The target is a DUF86 domain-containing protein from a Planctomycetota bacterium: MNIEEIRVKIDHLCDNLEKLAVIPQGSLAEFSSDFMHVDSAIHRLQTGIQALIDVASYVAARRGLPMARTSKDILANLERAGLLPAGSTDRFAPMLAFRNRVVHLYDRVDPGIVYRILTEERGDLRNLLDELLRLLED

The starting binder is a nanobody: EVQLVESGGGLVQAGGSLRLSCAASGSISDALSVGWYRQAPGKQRVVVASIRARIVITYSNSVKGRFTISRDNAKNTVYLQMNSLKPEDTAVYYCWLWFFGVQKYWGQGTQVTVSS

The site is a helical surface where nonpolar target residues such as I10, L129 and L133 lie among charged ones, including R7, E18, R126, D130 and E137. All three binder CDR loops touch it. Numbering runs sequentially along each chain, without an antibody scheme. Every structure and binding outcome here is computed rather than measured. Each trial is compared with the parent, the best design up to that point.

## Position 55

Should I prioritize I to D at position 55? No, predicted binding falls. In CDR2, I55 rests against the target's C14, L17 and E18. Aspartate gives these up for a salt bridge and a backbone hydrogen bond with target R126, apparently a poor trade for nonpolar packing.

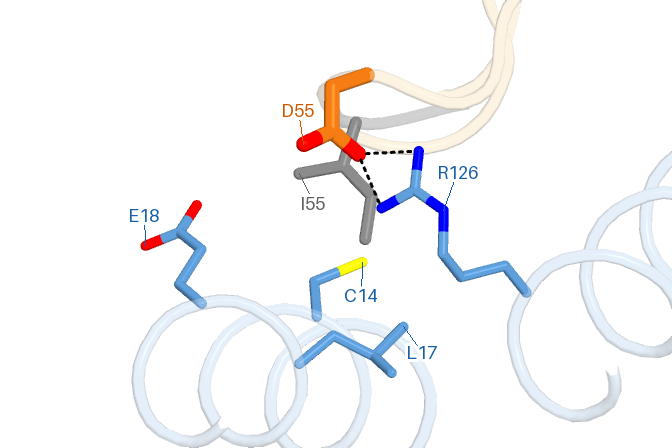
I to D at position 55 near target C14, L17, E18 and R126, with the old side chain gray, the new one orange and target residues blue. Dashes in these pictures mark polar contacts in a single prediction; only those that persist from model to model count as bonds in the text.

## Positions 33 and 101

Is S to P at position 33, with G to T at position 101, a downgrade? Yes, a large predicted one, with no reliable binding arrangement. S33 in CDR1 hydrogen-bonds to target E137, while G101 in CDR3 grazes target I3. Proline cannot donate that bond, and threonine restricts the backbone more than glycine, so either could be responsible.

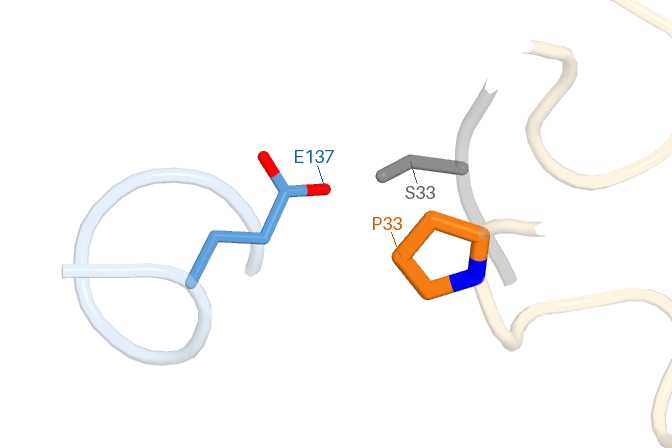
S to P at position 33, with target E137.

## Positions 52 and 58

Does R to G at position 52, with T to I at position 58, at least match the parent? No, it is predicted to fall far short, and its placement is uncertain. In CDR2, R52 forms salt bridges with target D130 and E137 and lies against L133 and R134, whereas T58 only brushes D130. Removing the arginine is the likelier cause, though the mutations are not separated.

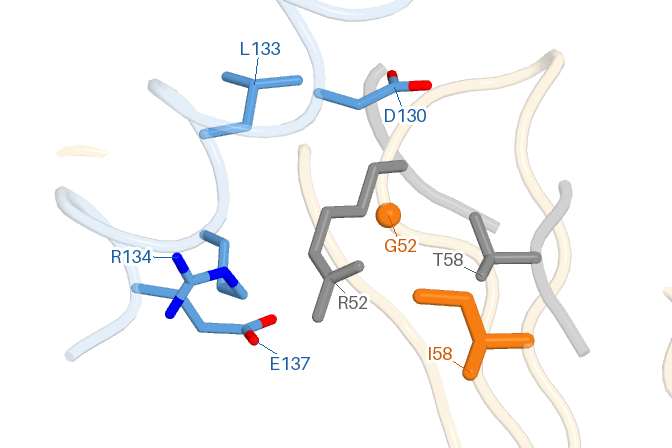
R to G at position 52 and T to I at position 58, with target D130, L133, R134 and E137.

## Positions 52 and 55

Is R to Y at position 52, with I to H at position 55, worth making first? No, predicted binding drops sharply, and no convincing complex emerges. Tyrosine lacks the charge that pairs R52 with target D130 and E137, and histidine brings polarity to the patch around target L17. Both may contribute.

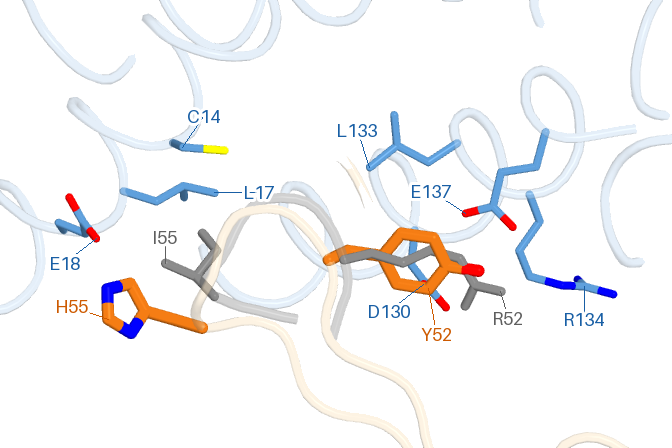
R to Y at position 52 and I to H at position 55, laid onto the parent's pose near target L17, D130 and E137.

## Position 53

Would A to V at position 53 be a step down? Yes, a steep one in the prediction. A53 in CDR2 lightly touches target I10, C14, L129 and L133. Valine presses more fully on C14, L129 and L133, but the binder's L32 loses L133 and R52 packs less against target E137. The added bulk may push neighboring residues out of place.

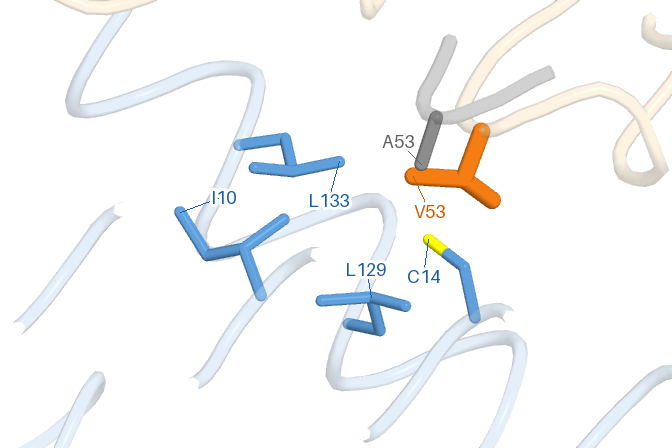
A to V at position 53, with target I10, C14, L129 and L133.

## Position 56

I need a binder as good as the parent; does V to L at position 56 qualify? Yes, it is predicted to surpass it. V56 in CDR2 sits against target R126 and D130. The longer leucine keeps both and reaches L129, plausibly burying more nonpolar surface. Elsewhere, the binder's L32 leaves target L133, and R52 is no longer close to the like-charged target R134. This variant becomes the parent.

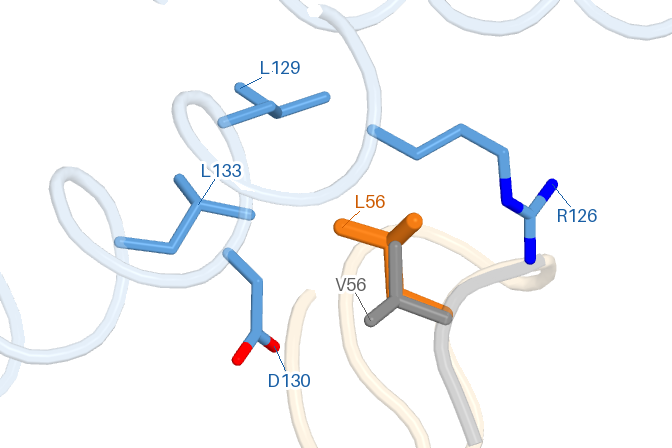
V to L at position 56, with target R126, L129, D130 and L133.

## Position 98

Does W to N at position 98 deserve priority? No, modelled binding weakens. W98 in CDR3 covers target L136 and E137. Asparagine stays against E137 and hydrogen-bonds to its backbone, but loses L136, while the binder's L32 shifts from R7 and I10 to L133. The new bond seems unable to replace the broad ring.

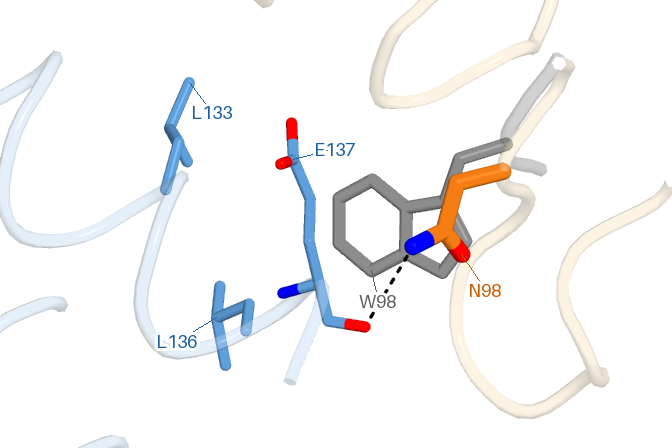
W to N at position 98, with target L133, L136 and E137.

## Position 54

Should R to F at position 54 count as a downgrade? No, it is predicted to be a lateral move. R54 in CDR2 makes a salt bridge with target E18, whereas phenylalanine just skims R7 and D11. That bridge therefore looks replaceable. With no clear gain, the parent keeps R54.

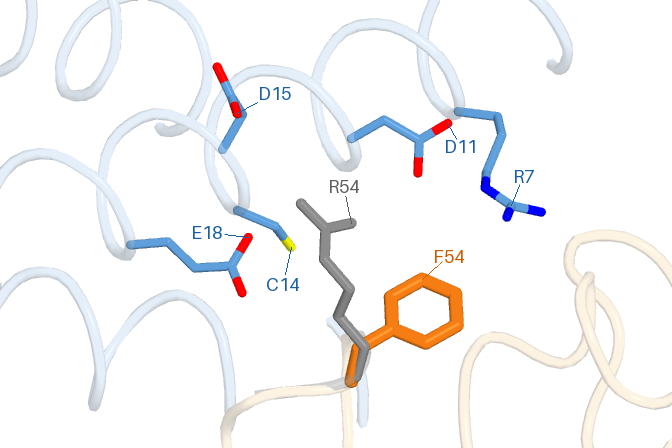
R to F at position 54, with target R7, D11 and E18.

## Position 54 again

Does R to V at position 54 meet the parent's standard? No, its predicted binding falls short. Valine loses the bridge to target E18 and finds no lasting contact. Since phenylalanine does without that bridge too, the position may simply need a side chain large enough to reach the target.

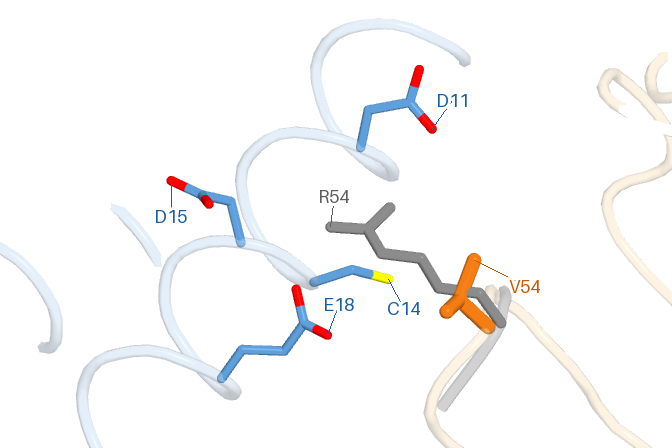
R to V at position 54, with target D11, C14, D15 and E18.

## Position 53 again

Should I favor A to R at position 53? No, predicted binding falls greatly, and the binder cannot be placed with confidence. Alanine lies just against target I10, C14 and L133, a nonpolar spot ill suited to a long, charged side chain. As valine also fares badly, lack of room is the simplest shared explanation.

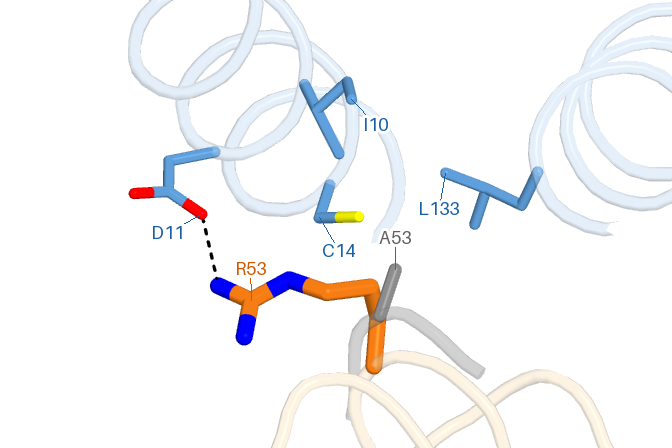
A to R at position 53, with target I10, D11, C14 and L133.

## Positions 100 and 104

Is F to D at position 100, with K to Y at position 104, a step backward? Yes, a major predicted one, leaving no dependable pose. In CDR3, F100 nestles among target I3, I6, R7, I10 and L136, and K104 forms a salt bridge with E137. The pair brings charge to a largely greasy patch and removes an ionic partner, and the two effects cannot be told apart.

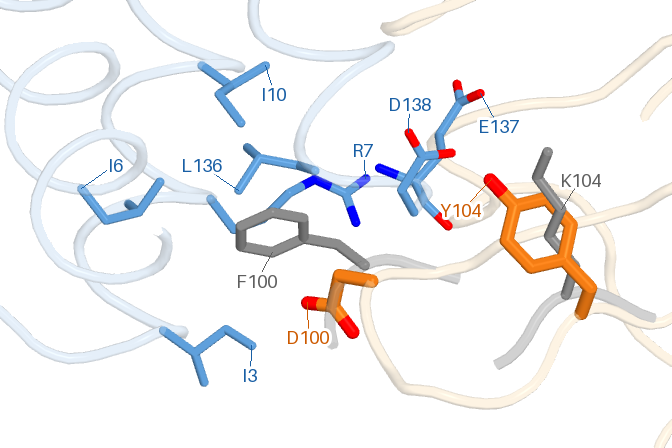
F to D at position 100 and K to Y at position 104, laid onto the parent's pose near target I3, I6, I10, L136 and E137.

## Positions 56 and 101

Does L to Y at position 56, with G to M at position 101, clear the parent's bar? No, it is predicted to miss by far, without a trustworthy docking position. L56 fits against target R126, L129 and D130, and G101 sits just within reach of I3. Both replacements add bulk, so crowding at either site is possible.

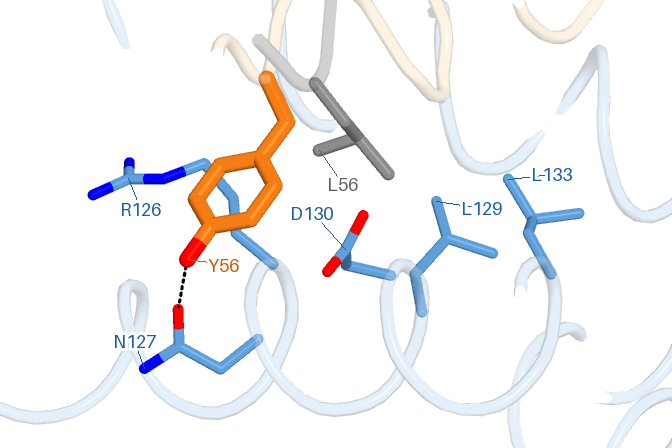
L to Y at position 56, with target R126, L129, D130 and L133.

## Position 100

Should F to L at position 100 go near the front of the queue? Yes, predicted binding rises. Leucine keeps target I3 and R7 but gives up the ring's packing on I6, I10 and L136. The contacts do not explain the gain, though a smaller nonpolar side chain may fit more easily. The mutation is carried forward.

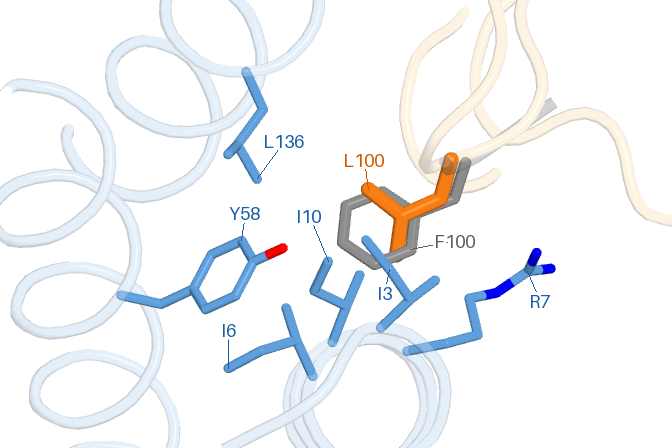
F to L at position 100, with target I3, I6, R7, I10 and L136.

## Position 52

Should I regard R to E at position 52 as a downgrade? Yes, a large predicted one. The salt bridges to target D130 and E137 vanish, along with the packing on L133, and glutamate puts a negative charge beside E137. The binder's L32 and L100 gain nonpolar contacts without making up the loss. This single mutation supports a need for positive charge here, consistent with the glycine and tyrosine variants.

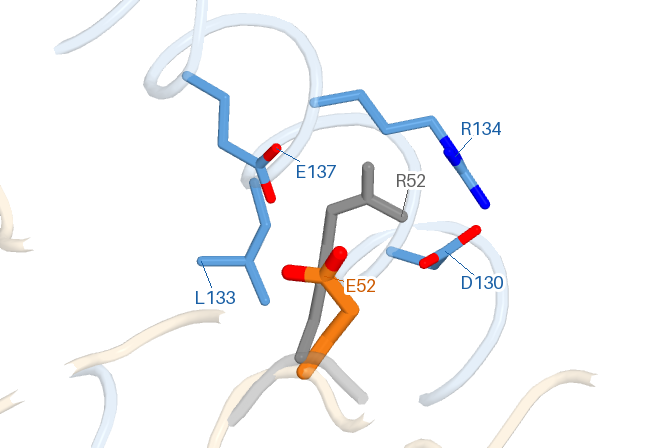
R to E at position 52, with target D130, L133, R134 and E137.

## Positions 56 and 58

Is L to I at position 56, with T to N at position 58, at least as good as the parent? Yes, and it is predicted to be better. Isoleucine keeps leucine's contacts with target R126, L129 and D130. Asparagine hydrogen-bonds to D130, which threonine hardly touches. That bond is a plausible source of the gain, but neither mutation is tried alone. Both enter the parent.

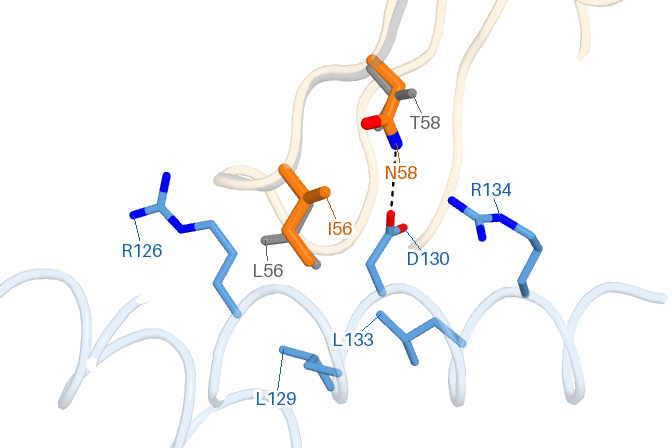
L to I at position 56 and T to N at position 58, with target R126, L129 and D130.

## Position 32

Would you prioritize L to F at position 32? No, computed binding falls a long way. L32 in CDR1 lies against target R7 and I10, and phenylalanine keeps both while adding L133. The contacts do not account for the drop, although the rigid ring may be too large for the space.

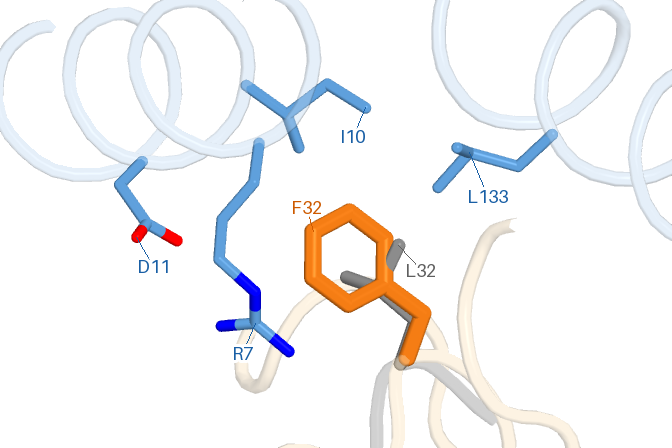
L to F at position 32, with target R7, I10, D11 and L133.

## Position 32 again

Is L to Q at position 32 a step down from the parent? Yes, according to the prediction. Glutamine keeps target I10 but loses R7, and the backbone hydrogen bond between the binder's D30 and target R7 disappears too. Together with the phenylalanine result, this suggests a preference for a medium-sized nonpolar side chain.

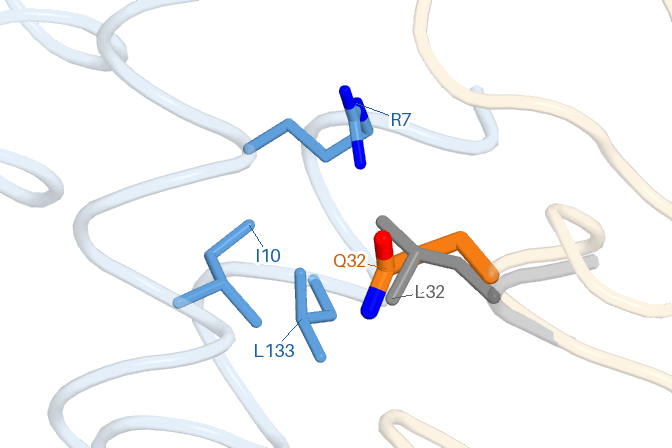
L to Q at position 32, with target R7, I10 and L133.

## What this target wants

The best design overall carries V to I at position 56, T to N at position 58 and F to L at position 100. It is predicted to bind far better than the starting nanobody, with a confidently modelled interface.

Its sequence is: EVQLVESGGGLVQAGGSLRLSCAASGSISDALSVGWYRQAPGKQRVVVASIRARIIINYSNSVKGRFTISRDNAKNTVYLQMNSLKPEDTAVYYCWLWFLGVQKYWGQGTQVTVSS

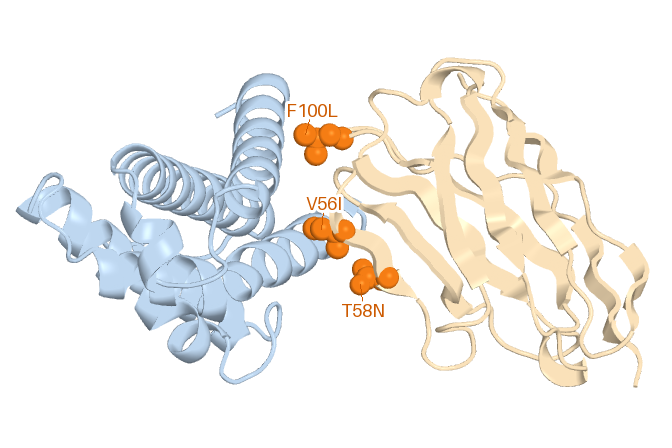
The final complex, with the target pale blue, the binder pale orange and the side chains that differ from the start as orange spheres.

The predictions favor a binder that complements the target's acidic D130 and E137. R52 bridges both, and every variant replacing it fares far worse. S33, N58 and K104 add polar contacts there, though their individual worth is untested.

Around them, the predictions favor well-fitted nonpolar side chains: L32 on target R7 and I10, I55 on C14 and L17, leucine or isoleucine at position 56 reaching L129, W98 over L136, and L100 against I3 and R7. Position 53 does best as a small alanine, while position 54 accepts arginine or phenylalanine better than valine.

They weigh against negative charge at binder positions 52 and 55, extra bulk at 32 and 53, and swapping the nonpolar side chains at 32 and 98 for polar amides. On this surface, fit appears to matter more than simply touching more of the target.